# Designing an antibody Fv against the FtsQ POTRA domain

An arginine, long, flexible and positively charged, stands out where a helix gives way to a loop in the target, the POTRA domain of cell division protein FtsQ from Zymomonas mobilis subsp. mobilis.

Target sequence: FSVRHVEIVGLHHMDRQAIYDIASTQQNLAMPLVDLNAIRDRLLRFGWIEDARVSRRWPDTLVVDIVER

Starting antibody Fv: VH: QVQLVQSGAEVKKPGASVKVSCKASGYTFLDYNINWMRQAPGQGLEWMGWIVPMKRLTTYADKFQGRVTFTLDTSISTAYMELSRLRSDDTAVYYCARDVLKGSKEYLDYWGQGTLVTVSS VL: DVVMTQSPLSLPVTLGQPASISCRSSQSLLTGLGNNLLHWYLQKPGQSPQLLIYLGSNRFSGVPDRFSGSGSGTDFTLKISRVEAEDVGVYYCMQDLYEPFTFGQGTKLEIK

All structures and outcomes here are computed, and none has been confirmed by experiment. Binder residues are marked HC (heavy chain) or LC (light chain), and unmarked residues belong to the target. Numbering runs sequentially along each chain. Every trial modifies the incumbent, the best design so far.

## Trial 1

Problem: Is LC Asp96Lys worth synthesizing for tighter binding?

Solution: No, it is predicted to bind worse. The substitution reverses a charge in CDR-L3, but neither design docks reliably, so contacts cannot explain the loss.

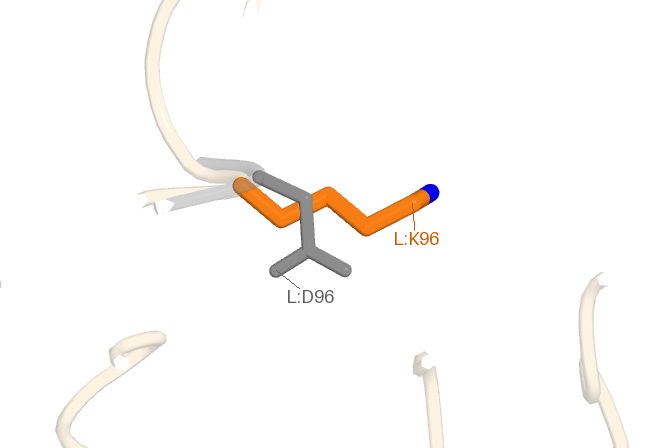
LC Asp96Lys, with the old binder overlaid on the new pose, the old side chain gray, the new orange, and no target residue (blue in other close-ups) near enough to draw. Only one of the repeated predictions is pictured each time, with dashes for its possible hydrogen bonds; the discussion ignores those that don't recur across predictions.

## Trial 2

Problem: What is the expected outcome of HC Met54Phe?

Solution: Binding is expected to diminish. A rigid ring replaces a flexible CDR-H2 side chain, but both poses are too uncertain to interpret.

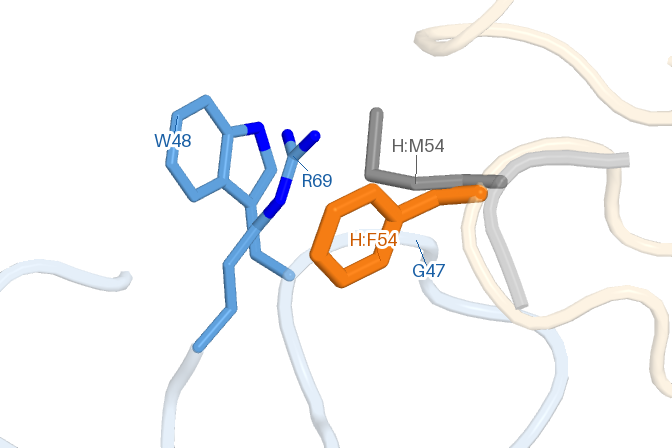
HC Met54Phe with target Gly47, Trp48 and Arg69.

## Trial 3

Problem: Briefly, what effect should HC Leu57Arg + LC Leu37Phe + LC Glu99Ser have?

Solution: It is expected to enhance binding and becomes the incumbent. A credible pose emerges, with HC Arg57 in CDR-H2 resting against Leu44 and hydrogen-bonding to the Leu44 and Ile49 backbone. Arginine's hydrogen-bond donors suit exposed carbonyls. LC Phe37 in CDR-L1 lies against Arg42, while LC Ser99 in CDR-L3 grazes Arg45. No substitution can be credited alone.

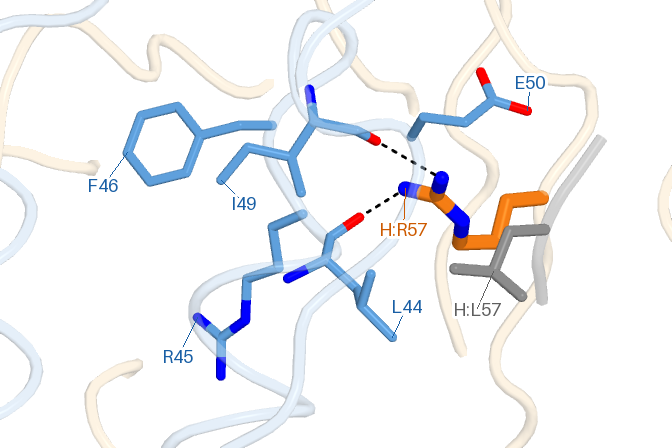
HC Leu57Arg with target Leu44, Phe46 and Ile49.

## Trial 4

Problem: Would HC Arg57Trp + LC Thr31Gln + LC Leu97Glu strengthen the grip?

Solution: No, the predicted grip is far weaker, and the pose becomes uncertain. Tryptophan cannot reproduce the backbone bonding of HC Arg57. The LC Thr31 hydrogen bond to Asp21 and the LC Leu97 contact with Thr25 are also at stake, so blame may be shared.

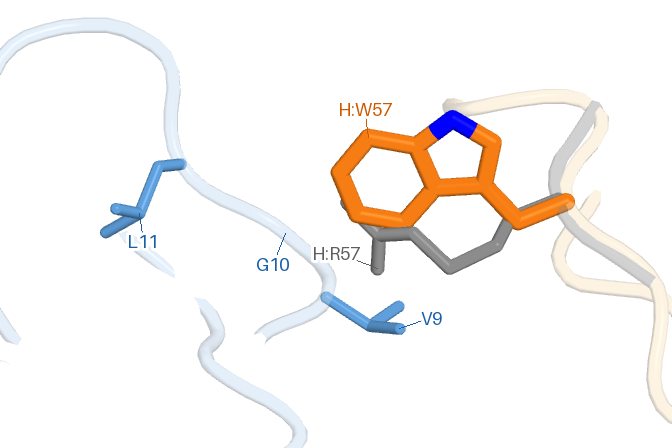
HC Arg57Trp, old binder overlaid on the new pose, with target Val9, Gly10 and Leu11.

## Trial 5

Problem: Is HC Val52Trp + LC Leu97Tyr a better binder than the incumbent?

Solution: No, it is modelled as far poorer, without a dependable placement. In the incumbent, HC Val52 sits against Arg45 and LC Leu97 against Thr25. Large rings may crowd either spot.

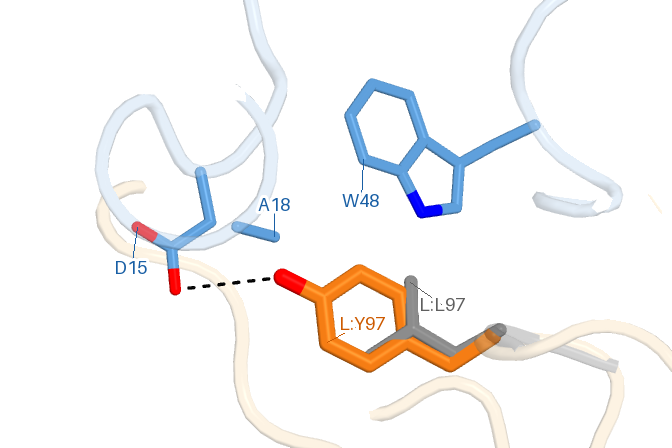
LC Leu97Tyr, old binder overlaid on the new pose, with target Asp15, Ala18 and Trp48.

## Trial 6

Problem: Is HC Val52Gln + LC Leu33Phe + LC Asn35Tyr worth making for tighter binding?

Solution: Probably not, as predicted binding looks unchanged. HC Gln52 trades Arg45 packing for bonds to the Leu44 and Phe46 backbone, and LC Phe33 adds contact with Tyr20. However, LC Tyr35 gives up the asparagine's bond to Asp21, and HC Arg57 releases Ile49. Gains and losses may cancel.

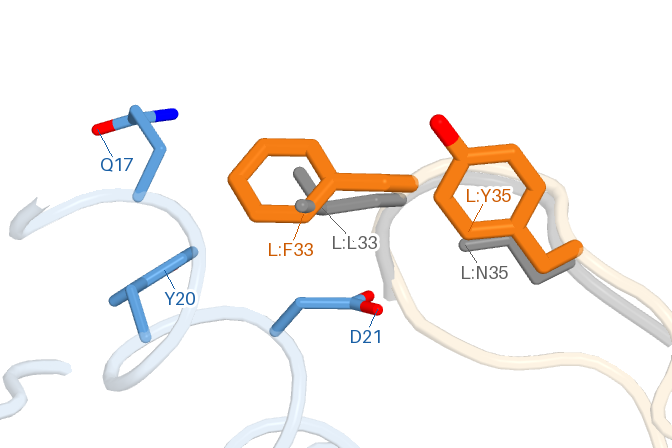
LC Leu33Phe + LC Asn35Tyr with target Gln17, Tyr20 and Asp21.

## Trial 7

Problem: What outcome is expected from HC Arg57Val + LC Leu33Tyr?

Solution: Predicted binding falls, and the docking becomes unreliable. Valine's side chain cannot donate arginine's hydrogen bonds, a plausible cause, although disturbing LC Leu33 beside Gln17 and Asp21 may contribute.

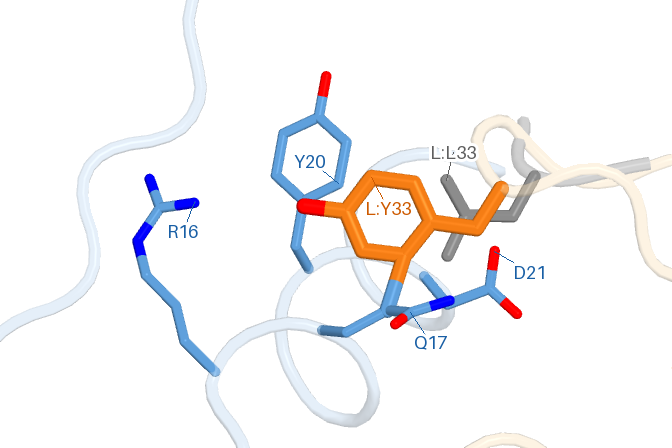
LC Leu33Tyr with target Gln17, Tyr20 and Asp21.

## Trial 8

Problem: In short, how should HC Asp99Met + HC Leu101Val affect binding?

Solution: A slight enhancement is expected, and both CDR-H3 substitutions are kept. HC Met99 brushes Arg45, whereas the aspartate had no lasting target contact. HC Val101 retains leucine's packing against Arg45 and Phe46. Elsewhere, LC Tyr98 reaches Ala38 and HC Ser104 loses packing against Ala18. These small shifts reveal no clear cause.

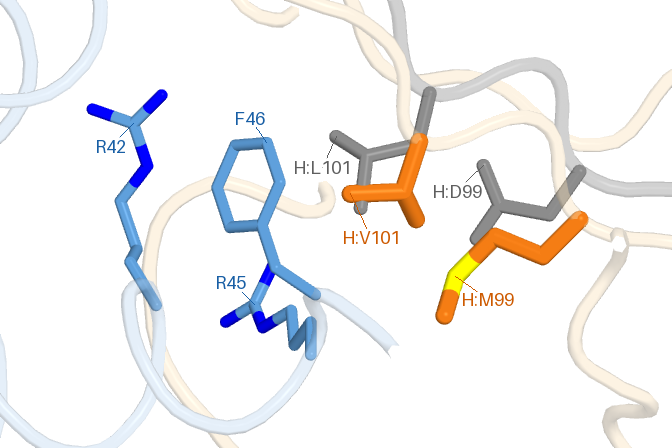
HC Asp99Met + HC Leu101Val with target Arg42, Arg45 and Phe46.

## Trial 9

Problem: Would HC Trp50Phe + LC Gly32Ser tighten the hold?

Solution: No, computed binding stays roughly level, so the incumbent stands. HC Phe50 keeps Arg45 but loses Leu44, suggesting that a smaller ring can serve. LC Ser32 bonds to the Ser24 backbone, replacing bonds from glycine's backbone to Asp21 and Ser24.

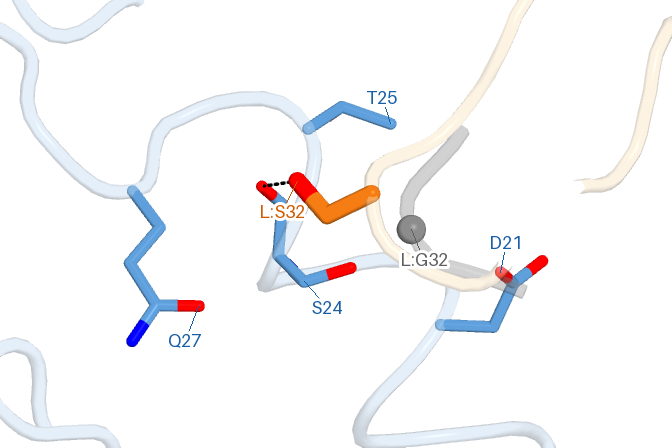
LC Gly32Ser with target Asp21, Ser24 and Thr25.

## Trial 10

Problem: Does HC Val101Asn + HC Ser104Thr outperform the incumbent?

Solution: No, it is predicted to be a poorer binder. HC Asn101 bonds to the Arg45 backbone, but both this position and HC Glu106 stop packing against that arginine. HC Thr104 only skims Asp21, where serine sat closer. The new bond may not repay the lost packing.

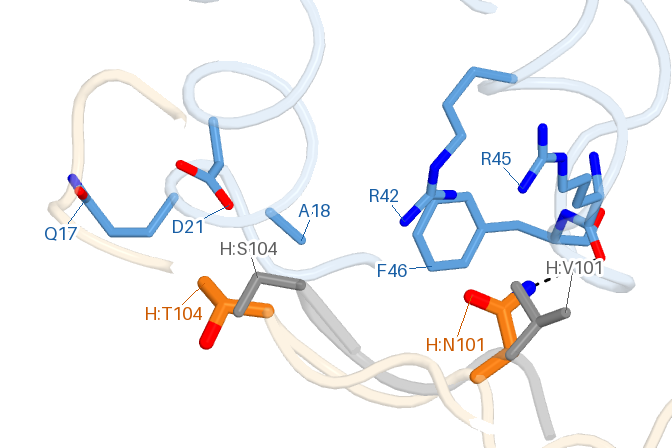
HC Val101Asn + HC Ser104Thr with target Asp21, Arg45 and Phe46.

## Trial 11

Problem: Does HC Arg57Glu + HC Val101Met + LC Tyr98Ile merit synthesis?

Solution: No, predicted binding is far worse, with no trustworthy pose. Glutamate is ill suited to the Leu44, Phe46 and Ile49 carbonyls that HC Arg57 engages. Altering HC Val101 against Arg45 and Phe46, or LC Tyr98 against Ala38, could also matter.

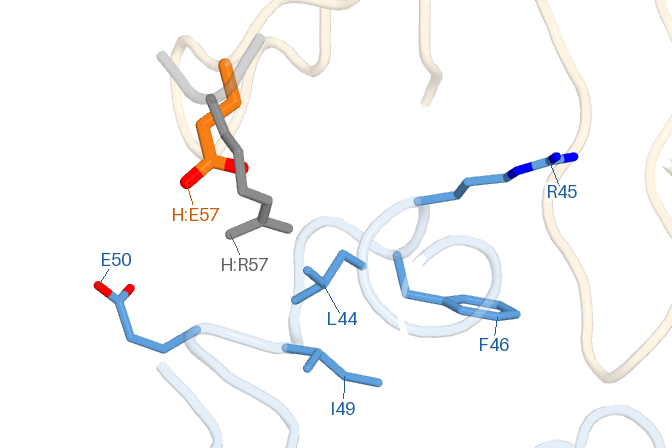
HC Arg57Glu with target Leu44, Phe46, Ile49 and Glu50.

## Trial 12

Problem: What is the expected result of HC Leu30Thr?

Solution: Binding is predicted to improve, giving a new incumbent. Neither side chain at this CDR-H1 position steadily touches the target, though LC Thr31 gains packing against Asp21. The contacts leave the benefit largely unexplained.

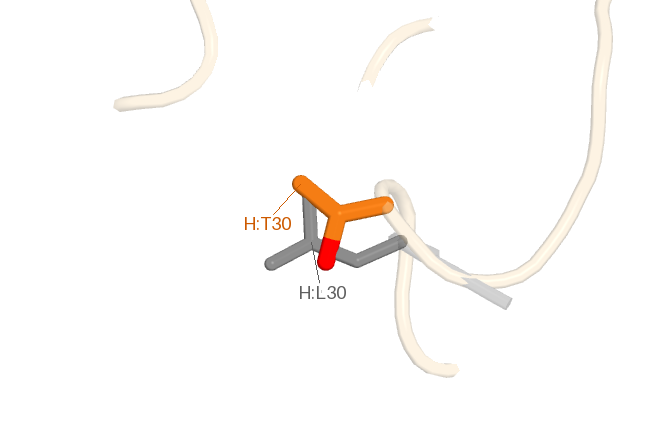
HC Leu30Thr, with no target residue near enough to draw.

## Trial 13

Problem: Briefly, what should HC Val52Trp do alone?

Solution: It is expected to diminish binding greatly, and the pose becomes doubtful. Valine fits against Arg45, where tryptophan is probably too bulky. Glutamine's apparent tolerance in trial 6 also points to size as the difficulty.

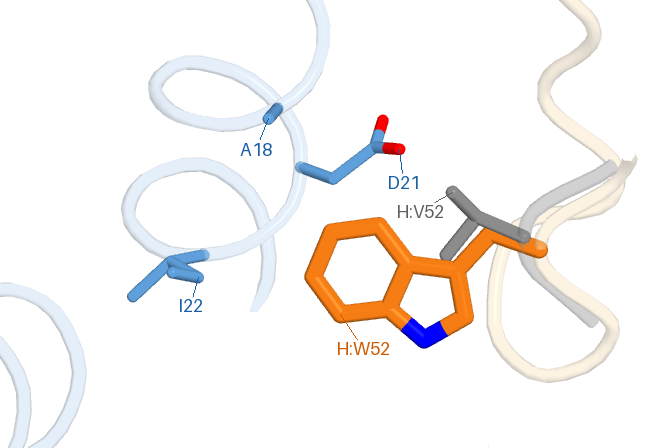
HC Val52Trp, old binder overlaid on the new pose, with target Ala18, Asp21 and Ile22.

## Trial 14

Problem: Would HC Lys55Thr + HC Val100Ile strengthen the grip?

Solution: No, modelled binding barely moves, and neither is kept. HC Thr55 loses lysine's salt bridge to Glu50 but removes a positive charge near Arg69, perhaps an even trade. HC Ile100, like valine, makes no steady contact. HC Arg57 shifts its bonding to the Glu50 backbone, so its exact partners seem adjustable.

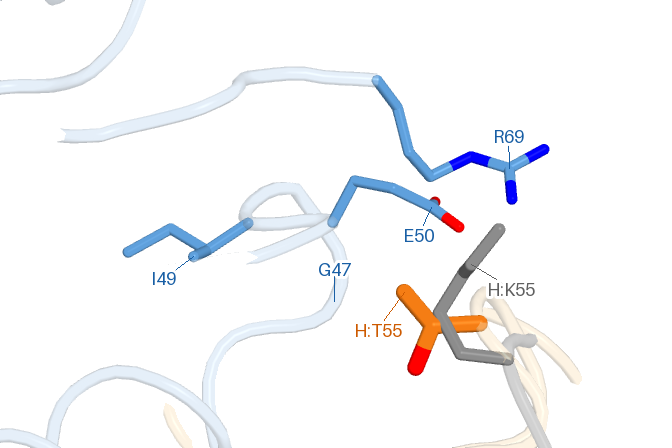
HC Lys55Thr with target Glu50 and Arg69.

## Trial 15

Problem: Is LC Thr31Ser a better binder than the incumbent?

Solution: Yes, it is predicted to be better and is carried forward. Serine keeps the hydrogen bond to Asp21 while shedding threonine's packing there. The LC Gly32 backbone exchanges its bond to Ser24 for bonds to Thr25 and the Asp21 backbone, and LC Leu33 reaches Tyr20. Removing a methyl group may let CDR-L1 settle against the helix.

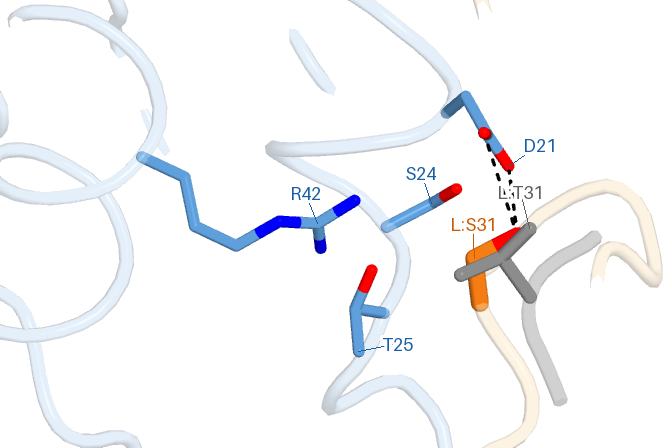
LC Thr31Ser with target Asp21, Ser24 and Thr25.

## Trial 16

Problem: Is LC Asn35Thr worth synthesizing for tighter binding?

Solution: Probably not, since computed binding is about the same, and the incumbent stays. The shorter threonine loses asparagine's hydrogen bond to Asp21, and LC Leu33 slips off Gln17. Neighbouring CDR-L1 bonds to Asp21 may make this one dispensable.

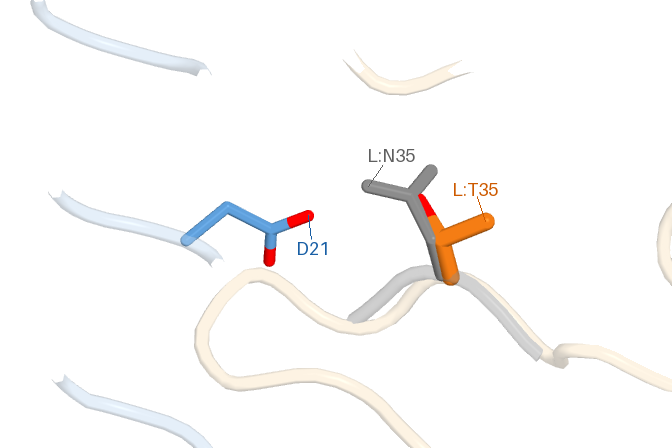
LC Asn35Thr with target Asp21.

## Trial 17

Problem: What outcome is expected from HC Arg57Phe + HC Ser104Tyr?

Solution: Diminished binding is predicted. HC Phe57 still leans on Leu44 but lacks arginine's backbone bonds, and the salt bridge from HC Lys55 to Glu50 disappears. HC Tyr104 meets Gln17 and Asp21 more fully than serine did, apparently without compensating.

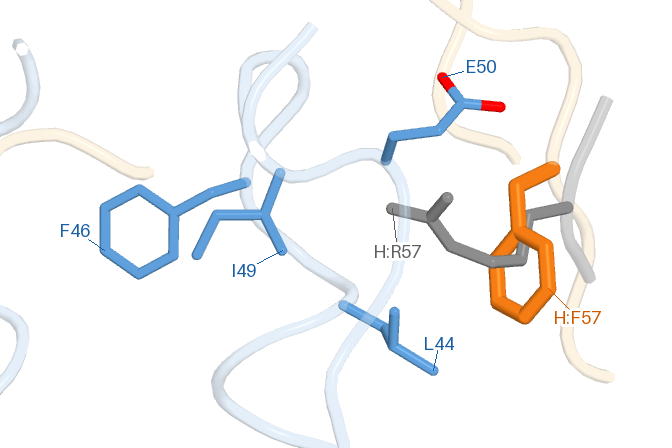
HC Arg57Phe with target Leu44, Phe46, Ile49 and Glu50.

## Trial 18

Problem: In short, how should HC Asn33Trp + HC Trp50Arg + LC Ser99Val affect binding?

Solution: A large loss is expected, and no reliable pose remains. The substitutions remove the HC Asn33 bond to the Arg45 backbone and the LC Ser99 bond to Asp41. They also put a positive charge where HC Trp50 lay against Arg45. Lost bonds, crowding and repulsion could each contribute.

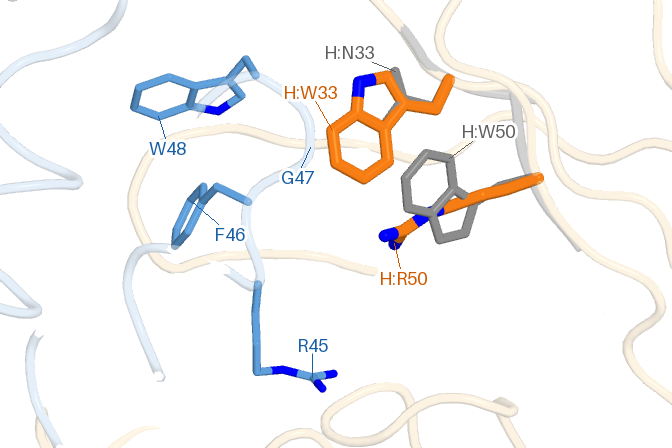
HC Asn33Trp + HC Trp50Arg, old binder overlaid on the new pose, with target Arg45, Phe46 and Trp48.

## The final design

The best design comes from trial 15 and carries HC Leu30Thr + HC Leu57Arg + HC Asp99Met + HC Leu101Val + LC Thr31Ser + LC Leu37Phe + LC Glu99Ser. It is predicted to bind far better than the start, with moderate confidence in the modelled interface.

Final sequence: VH: QVQLVQSGAEVKKPGASVKVSCKASGYTFTDYNINWMRQAPGQGLEWMGWIVPMKRRTTYADKFQGRVTFTLDTSISTAYMELSRLRSDDTAVYYCARMVVKGSKEYLDYWGQGTLVTVSS VL: DVVMTQSPLSLPVTLGQPASISCRSSQSLLSGLGNNFLHWYLQKPGQSPQLLIYLGSNRFSGVPDRFSGSGSGTDFTLKISRVEAEDVGVYYCMQDLYSPFTFGQGTKLEIK

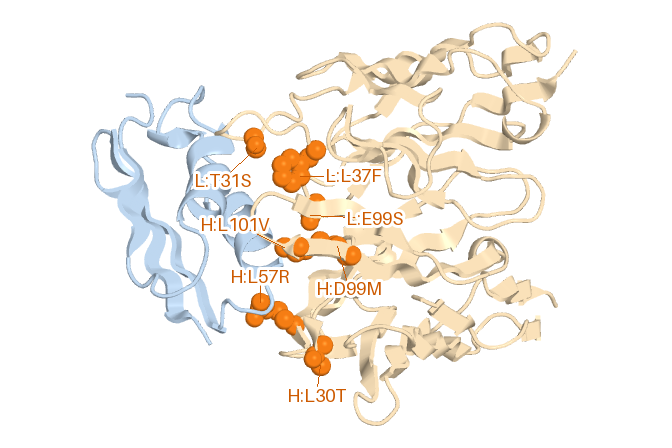
The final complex, with the target pale blue, the binder pale orange and side chains that differ from the start as orange spheres.

## What this target wants

The predictions favor enclosing Arg45 with an aromatic ring at HC 50, compact nonpolar side chains at HC 52 and HC 101, a salt bridge from HC Glu106 and a bond from HC Asn33 to its backbone. They also favor arginine at HC 57, facing the backbone of Leu44, Phe46 and Ile49. Every variant replacing it fares worse, although each carries other substitutions too.

Around Asp21, they favor a small hydroxyl side chain at LC 31, with backbone bonding from LC Gly32 and hydrophobic packing from LC Leu33, while LC 35 is more forgiving. In CDR-L3, LC Leu97 and LC Tyr98 supply packing, and LC Ser99 bonds to Asp41.

The clearest thing to avoid is tryptophan at HC 52. Less directly, the combined substitutions argue against hydrophobic or acidic residues at HC 57, asparagine at HC 101, and added bulk or positive charge beside Arg45.